How does one protein hold on to a patch of another where greasy side chains are mixed with charged ones? Covering nonpolar surface releases water, but any charge or backbone group buried along the way needs a new partner. We meet that problem on a putative Zn-dependent hydrolase of the beta-lactamase fold from Termititenax, possibly a single domain of it, and our binder is a nanobody. Nothing here has been tested at the bench: the structures and every change in binding are a model's predictions.

The target reads: MLEIRYFGHSCFWVRSADGLRVLTDPYSDVLGYVLPRTEADIVLISHNHAMHNCLEAVGGCPAVIQSDGYRELNWVKIRGIPSYHDKERGTRHGGNTIFCWDMQAVRFCHLGDLGCLPDVDLLAQIGPVDVLFFPIGGGRTLTPAEAVELLRLIPYKYAVPMHYRTKYNPRPQFGLAEFMERQKDIIIPCPQNVLSLRRQDCKGAPKVVALTYLPVEGEK

The starting nanobody reads: QVQLQESGGGLVQAGGSLRLSCAASGRTDSIYIVGWFRQAPGKEREFVAAILWNGDYTKYVDSVKGRFTISRDNSKNTVYLEMNSLKPEDTAVYYCGALSRNWDPYSSLNNMNYWGQGTQVTVSS

The two are predicted to dock like this:
Amino acid sequence: MLEIRYFGHSCFWVRSADGLRVLTDPYSDVLGYVLPRTEADIVLISHNHAMHNCLEAVGGCPAVIQSDGYRELNWVKIRGIPSYHDKERGTRHGGNTIFCWDMQAVRFCHLGDLGCLPDVDLLAQIGPVDVLFFPIGGGRTLTPAEAVELLRLIPYKYAVPMHYRTKYNPRPQFGLAEFMERQKDIIIPCPQNVLSLRRQDCKGAPKVVALTYLPVEGEK
Amino acid sequence: QVQLQESGGGLVQAGGSLRLSCAASGRTDSIYIVGWFRQAPGKEREFVAAILWNGDYTKYVDSVKGRFTISRDNSKNTVYLEMNSLKPEDTAVYYCGALSRNWDPYSSLNNMNYWGQGTQVTVSS
Repeated sequence: MLEIRYFGHSCFWVRSADGLRVLTDPYSDVLGYVLPRTEADIVLISHNHAMHNCLEAVGGCPAVIQSDGYRELNWVKIRGIPSYHDKERGTRHGGNTIFCWDMQAVRFCHLGDLGCLPDVDLLAQIGPVDVLFFPIGGGRTLTPAEAVELLRLIPYKYAVPMHYRTKYNPRPQFGLAEFMERQKDIIIPCPQNVLSLRRQDCKGAPKVVALTYLPVEGEK
Repeated sequence: QVQLQESGGGLVQAGGSLRLSCAASGRTDSIYIVGWFRQAPGKEREFVAAILWNGDYTKYVDSVKGRFTISRDNSKNTVYLEMNSLKPEDTAVYYCGALSRNWDPYSSLNNMNYWGQGTQVTVSS
């Protein structure tokens, strides 16, 4: 089984059944979350910002990828796709890298701090995915309304919201509740801090799954 | 597999109109994006227009905006390109391309999974 854990903000940890570990956008103590010491083999960094690029807590001698292009590492095929994390195509905050990768025949896509709905050219590069991590917090990222529209544009099986206002990161304009007002039928898994799946679980109707950021230090 | 067949090309005077059709067959339930492309002699193939298979989201190259319209008939698995106010520089072989769910990580508007054979459009002055 693949295991998917949410450590807050845009930081996901994905482990394959054979123990390969991918970590996205590890953050610094600039956020109120405490990133646990975490082992990873591959770290994906969507853009160069302290809320997405801090390796202090990351062990395991990871390969760090923070640029666009195709590569294959440890039999993981990875594509970085350039995009923007503002409404002005990067003129205020520069670029954002969208990462798509395959693990155990499951296709993942992490949109990073995507600021605009993808145009058809970007949609063609992303393609259909099995697991989508997407921002909902607004400001320089997609708003809840834009995020609902995004889910109509990208075919997915599991869509996991990220980058939203919490007590540990009050900066985003919107929280999970504002997204849930617009998106019905959101699943909270049991246990609520992990999504476990196999390739065969990526069949059937698409699902939106809200992971909690447990076990972030000090929470029950 | 998806198969694509273009039709509707021909010879037309400047200012005239044509409607191209791209009929999809095979595993059409897997189609994600359909696009129109064109290639003039001695030039590289260029993007013209694209549409999401499921409806409303379209894109056009700037040189055809306001003159060309891409659309889809869900009942016929067919995508159309309505070309109005044609100019001699629109002369090219027009190709239909499709992305489907079975593509590889190099998918893009310039690297579609499936292509038709093309249909010639010639605009005379």

Numbering runs sequentially along each chain, with no antibody scheme. At the outset, the nanobody's CDR1 and CDR2 loops cover the target's helical residues Val120, Leu123, Ala124 and Leu153, while CDR3 reaches across to strands bearing Tyr70 and Arg79. A script picks the mutations, and each step is judged against the current lead, the best design up to that point.

## Position 108, proline

We begin in CDR3 with Ser108Pro, and predicted binding is sharply reduced. The serine only grazes the target's Ala124 and Gln125, and the variant cannot be placed on the target with confidence. Such slight contacts do not explain the loss; perhaps the serine supports the shape of the loop. We keep it.

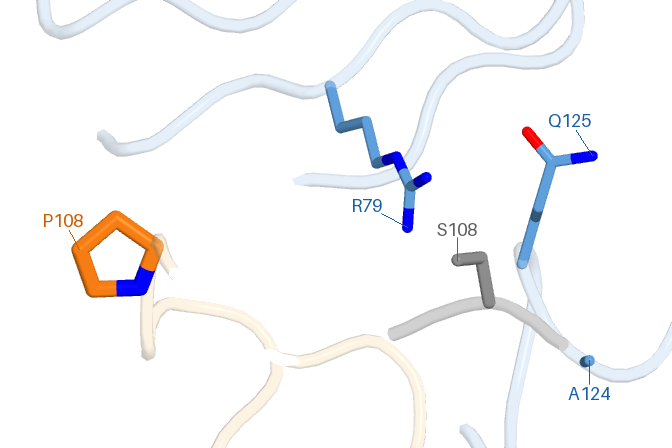
Ser108Pro, laid onto the earlier design's pose near the target's Arg79, Ala124 and Gln125, with the old side chain gray, the new one orange and target residues blue. Here and below, any dashes link polar atoms that lie close in one sampled model; only those that persist from model to model count as bonds in the text.

## Position 103, phenylalanine

Trp103Phe, also in CDR3, leaves predicted binding essentially unchanged. The tryptophan brushes the target's Arg107 and Ile126, whereas the smaller ring rests on Gly127 and Pro128. Meanwhile the binder's Lys59 and Leu109 lose touch with the target's Val120. Gains and losses may cancel, and the starting design remains the current lead.

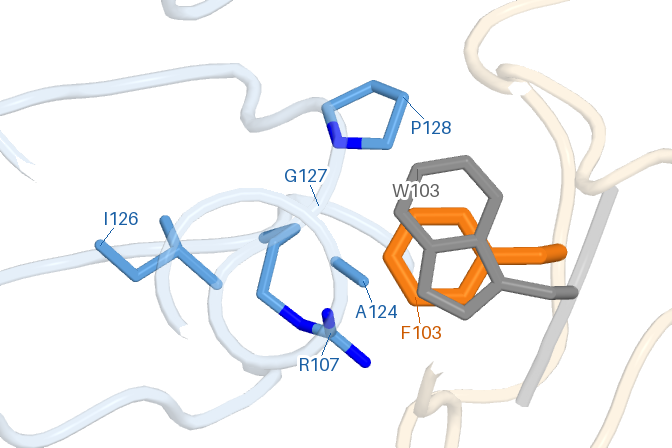
Trp103Phe beside the target's Arg107, Ile126, Gly127 and Pro128.

## Position 108, arginine

Ser108Arg is computed to be strongly unfavorable. A long, charged side chain replaces the serine beside the target's Ala124 and Gln125, and again no reliable binding arrangement emerges. Proline and arginine have little in common, so I infer that this spot needs something serine offers, possibly small size together with a flexible backbone. Serine stays.

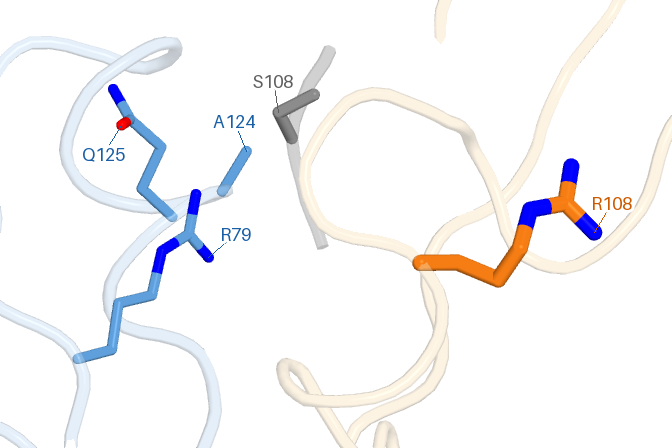
Ser108Arg, laid onto the earlier design's pose, with the target's Arg79, Ala124 and Gln125.

## Position 105, phenylalanine

With Pro105Phe in CDR3, predicted binding is improved. Proline meets the target's Tyr70 and makes a backbone hydrogen bond to Arg79. Phenylalanine keeps both and spreads over Lys77, Ile78, Arg79, Cys100, Trp101 and Asp102. Several of these are charged, but lysine and arginine have long hydrocarbon stems on which a ring can lie. Covering more of this strand surface probably explains the gain, and the variant becomes the current lead.

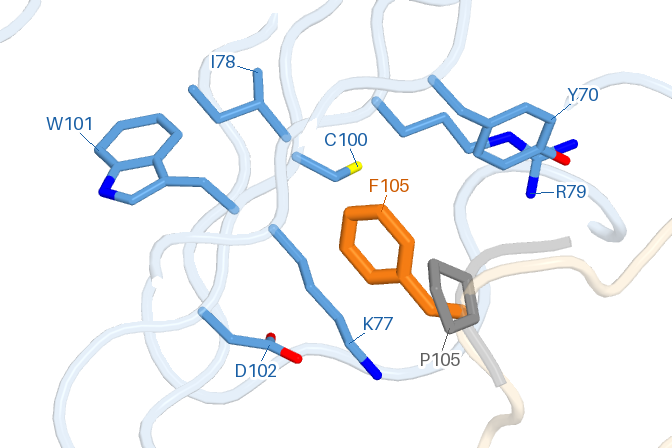
Pro105Phe among the target's Tyr70, Lys77, Ile78, Arg79, Cys100, Trp101 and Asp102.

## Position 106, phenylalanine

Next door, Tyr106Phe makes no appreciable difference to predicted binding. Either ring leans against the target's Tyr70, so the hydroxyl seems to contribute little in this design. We retain the tyrosine.

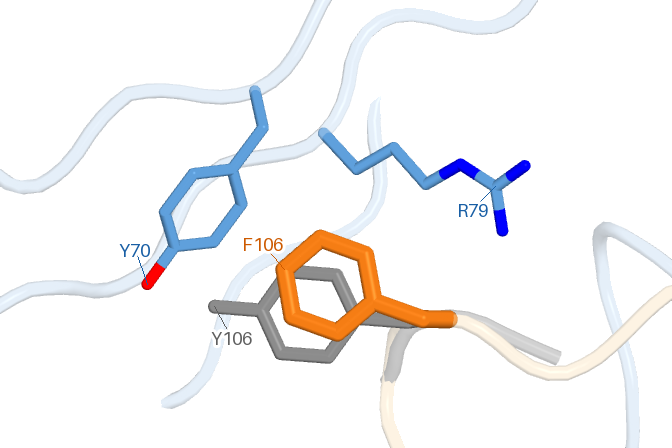
Tyr106Phe with the target's Tyr70 and Arg79.

## Position 101, leucine

The CDR3 mutation Arg101Leu is computed to be favorable. Old and new side chains both touch the target's Pro128 and Pro155, and the binder's Phe105 actually loses contact with the target's Trp101, so the contacts alone do not explain it. Plausibly, leucine suits nonpolar proline rings better than a charge that must stay hydrated. Leu101 joins the current lead.

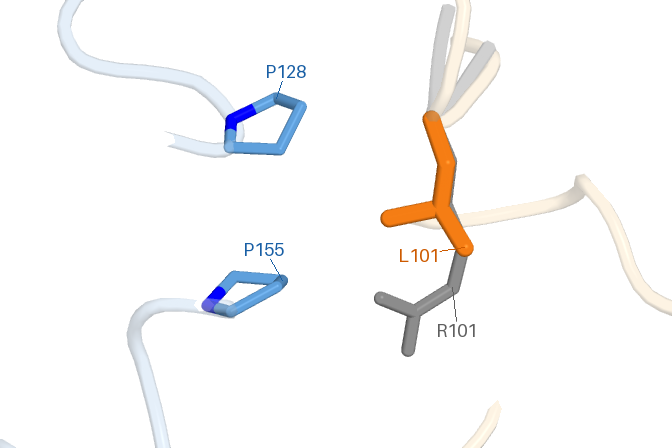
Arg101Leu against the target's Pro128 and Pro155.

## Position 103, serine

Now take Trp103Ser: predicted binding is improved. In the current lead, the tryptophan lies against the target's Arg107, Ile126, Gly127 and Pro128. Serine gives up that packing and makes a backbone hydrogen bond to Arg107. Nearby, the binder's Phe105 regains the target's Trp101, and its Tyr106 hydrogen-bonds to the target's Tyr70. Since exchanging one ring for another was neutral, it may be that removing the bulk lets CDR3 settle. We carry Ser103 forward.

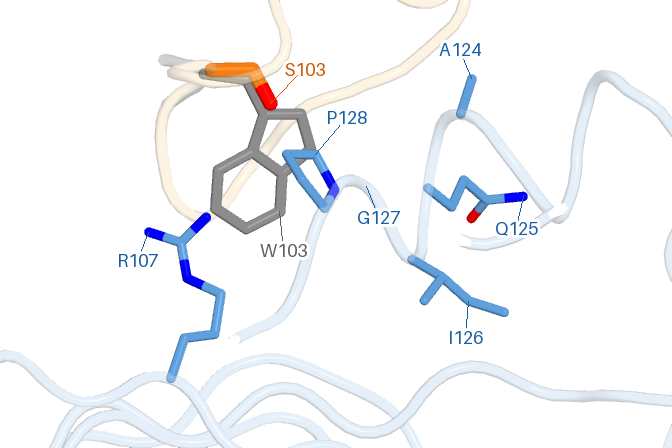
Trp103Ser with the target's Arg107 and the stretch from Ala124 to Pro128.

## Position 32, tryptophan

Moving to CDR1, Tyr32Trp leaves predicted binding about where it was. Tyrosine covers the target's Gly127, Pro128 and Pro155 and hydrogen-bonds to the backbone of Leu153. Tryptophan loses the bond but extends to Leu123 and Ala124. The binder's Leu109 picks up the target's Val120, while its Ile33 lets go of Leu123. It looks like an even trade, and Tyr32 stays.

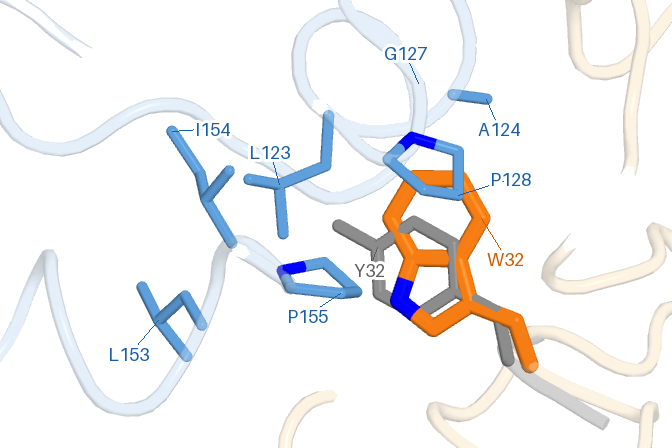
Tyr32Trp near the target's Leu123, Ala124, Gly127, Pro128, Leu153 and Pro155.

## Position 32, arginine

Predicted binding is roughly unchanged by Tyr32Arg. Arginine keeps the target's Gly127 and Pro128, drops Pro155, and bonds to the backbone of Leu123 instead of Leu153. The binder's Tyr57 gains a hydrogen bond to the target's Glu149, but its contact with Val120 goes, as do the binder's Ile33 contact with Leu123 and Ser103 bond to Arg107. Apparently several large side chains can serve here. The current lead stands.

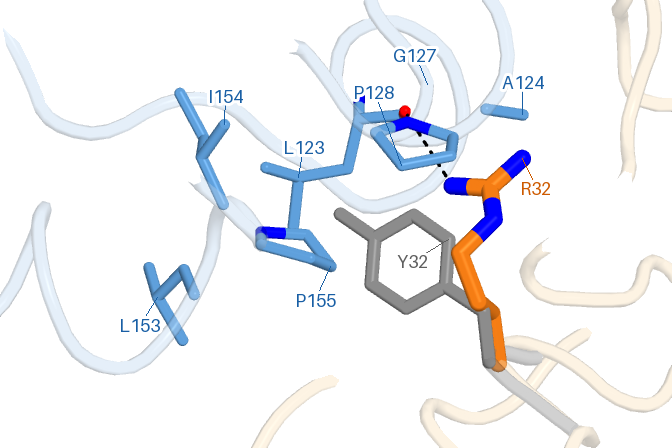
Tyr32Arg near the target's Leu123, Gly127, Pro128, Leu153 and Pro155.

## Positions 55 and 106

This step pairs Gly55Val in CDR2 with Tyr106Arg in CDR3, and the combination is computed to be favorable. Glycine has no lasting contact, whereas valine reaches the target's Arg152. Arginine at 106 stays against the target's Tyr70 but gives up the hydrogen bond to it and the contact with Lys77. The binder's Ala50 and Leu52 also gain the target's Val120, and Lys59 presses against Asp119. CDR2 appears more snugly seated, though this step alone cannot assign the credit. Both mutations enter the current lead.

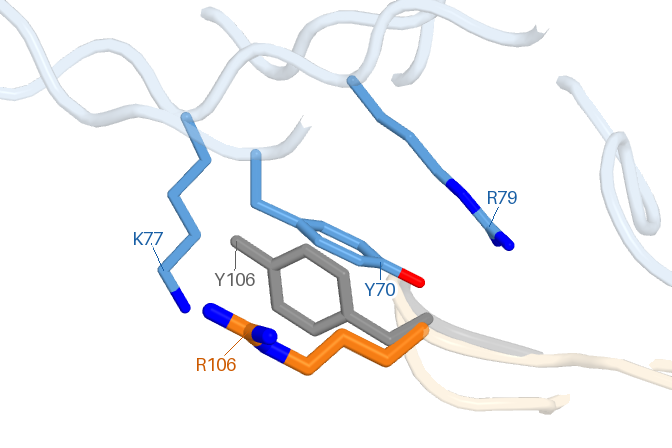
Tyr106Arg with the target's Tyr70, Lys77 and Arg79.

## Positions 52 and 109

Leu52Thr in CDR2 comes with Leu109Thr in CDR3, and predicted binding is greatly reduced. Leu52 covers the target's Val120, Leu123 and Leu153; threonine hardly reaches Leu123. Leu109 covers Val120, Asp121 and Ala124; threonine keeps only Asp121, adding a hydrogen bond to it. The binder's Val55 gains the target's Leu153. Shorter, more polar side chains probably leave the hydrophobic patch poorly covered, though we cannot say which mutation costs more. Both leucines stay.

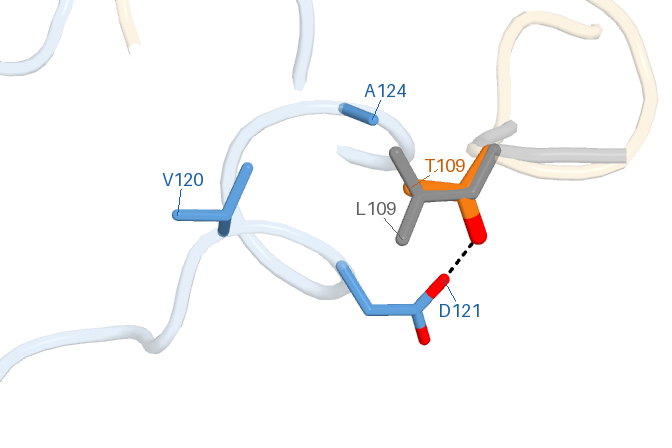
Leu109Thr beside the target's Val120, Asp121 and Ala124.

## Position 105, tyrosine

Phe105Tyr is computed to be about neutral. Tyrosine holds the target's Tyr70, Lys77 and Ile78 and the backbone bond to Arg79, but no longer lies against Arg79, Cys100, Trp101, Asp102 or Arg107. Evidently the full footprint of phenylalanine is not required. We keep Phe105.

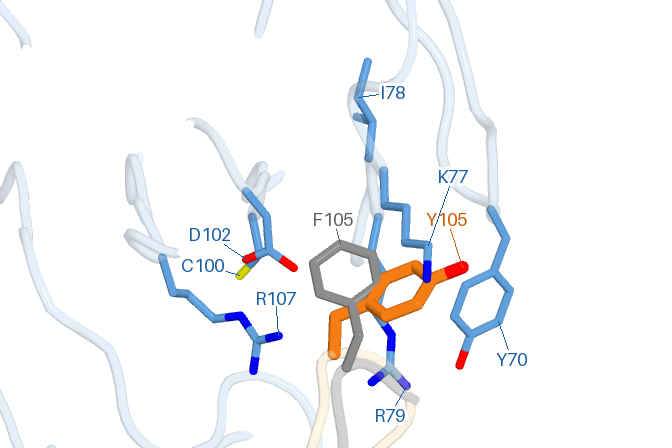
Phe105Tyr with the target's Tyr70, Lys77, Ile78, Arg79, Cys100, Asp102 and Arg107.

## Position 105, methionine

With Phe105Met, predicted binding is practically unchanged. Methionine loses the target's Tyr70 and Asp102 but keeps the other contacts, including the backbone bond to Arg79. I take this to mean that the site rewards a large, mostly nonpolar side chain, aromatic or not. Phenylalanine remains.

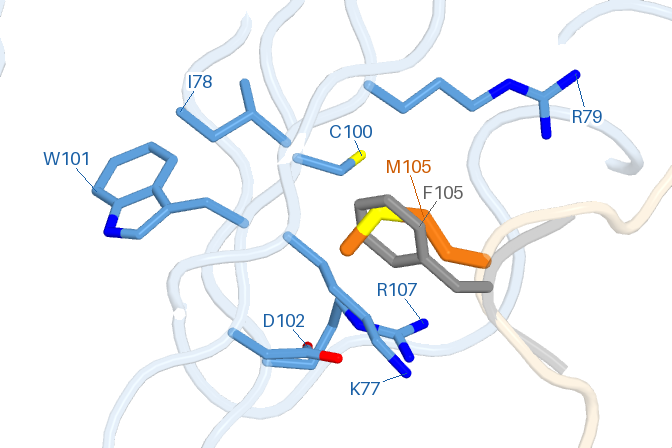
Phe105Met among the target's Lys77, Ile78, Arg79, Cys100, Trp101 and Arg107.

## Positions 100 and 106

Together, the CDR3 mutations Ser100Arg and Arg106Tyr leave predicted binding much the same. Either residue at 100 only skims the target's Pro128. Tyrosine at 106 keeps the contact with the target's Tyr70 and restores the hydrogen bond, while the binder's Tyr32 gains Leu123. These additions bring no evident benefit, and neither mutation is kept.

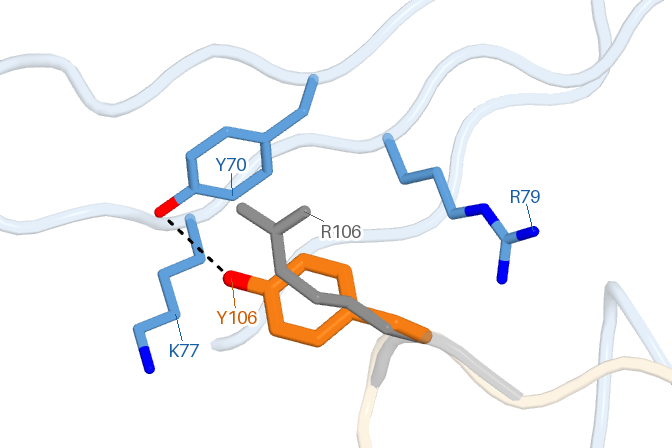
Arg106Tyr with the target's Tyr70, Lys77 and Arg79.

## Positions 50 and 57

In CDR2, the pair Ala50Trp and Tyr57Met is computed to be highly unfavorable. Ala50 sits against the target's Val120. Tyr57 hydrogen-bonds to the backbone of Pro118 and lies along Pro118, Asp119, Val120, Leu123 and Leu153. The variant has no trustworthy pose to inspect. Tryptophan may crowd the helix, and methionine lacks the ring and hydroxyl, so either or both could be responsible. We discard the pair.

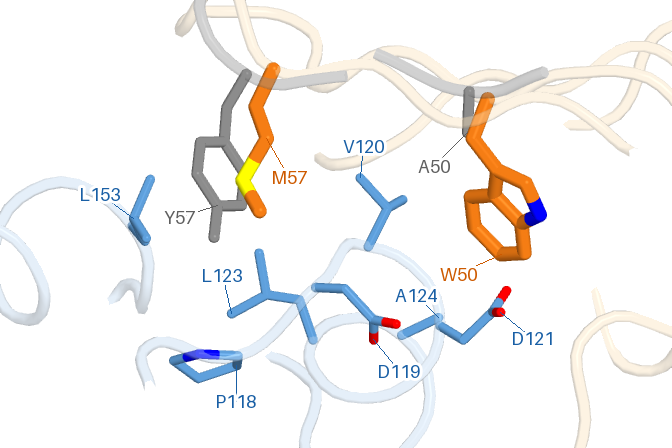
Ala50Trp and Tyr57Met with the target's Pro118, Asp119, Val120, Leu123 and Leu153.

## Position 106, tyrosine

Arg106Tyr on its own leaves predicted binding essentially unchanged. Arginine touches the target's Tyr70; this time tyrosine lies on Gly127 and Pro128, with a backbone bond to Arg79. The binder's Phe105 loses the target's Tyr70, Lys77 and Ile78, while its Tyr32 gains Leu123, Leu101 gains Pro128, and Leu109 makes a backbone bond to Asp121. The current lead stands. Because undoing the arginine costs nothing apparent, Gly55Val probably supplied the gain in that earlier pair.

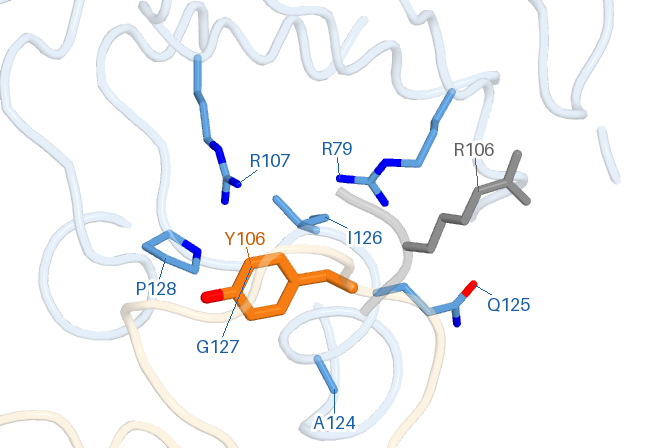
Arg106Tyr with the target's Arg79, Arg107, Gly127 and Pro128.

## What this target asks for

The best design carries Gly55Val, Arg101Leu, Trp103Ser, Pro105Phe and Tyr106Arg. Its predicted binding is greatly improved over the start, and its interface is modelled with confidence.

Its sequence is: QVQLQESGGGLVQAGGSLRLSCAASGRTDSIYIVGWFRQAPGKEREFVAAILWNVDYTKYVDSVKGRFTISRDNSKNTVYLEMNSLKPEDTAVYYCGALSLNSDFRSSLNNMNYWGQGTQVTVSS

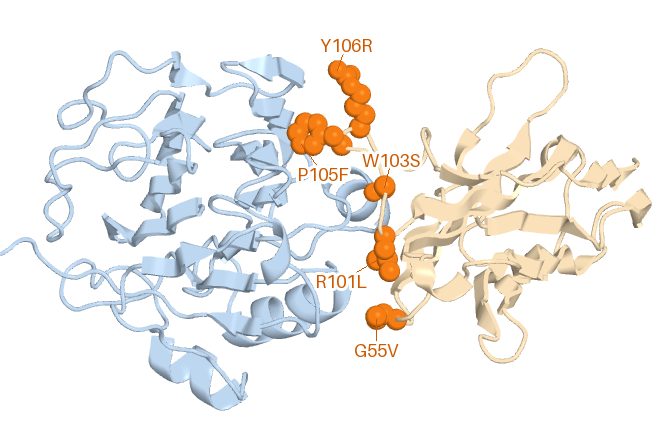
The final complex, with the target pale blue, the binder pale orange and side chains that differ from the start as orange spheres.

The predictions favor nonpolar cover for the target's Val120, Leu123, Ala124 and Leu153, supplied by the binder's Ile33, Ala50, Leu52, Tyr57 and Leu109. At the edge of that patch, Tyr57 bonds to the target's backbone, Lys59 forms a salt bridge with Asp119, and Val55 reaches Arg152.

In CDR3, they favor a large, mostly nonpolar residue at 105 against the strands, leucine over arginine at 101, and a small serine at 103, with backbone hydrogen bonds to the target's Arg79 and Arg107. Binder positions 32 and 106 accept either aromatic residues or arginine.

They argue against proline or arginine in place of Ser108, against turning both Leu52 and Leu109 into threonine, and against combining tryptophan at 50 with methionine at 57.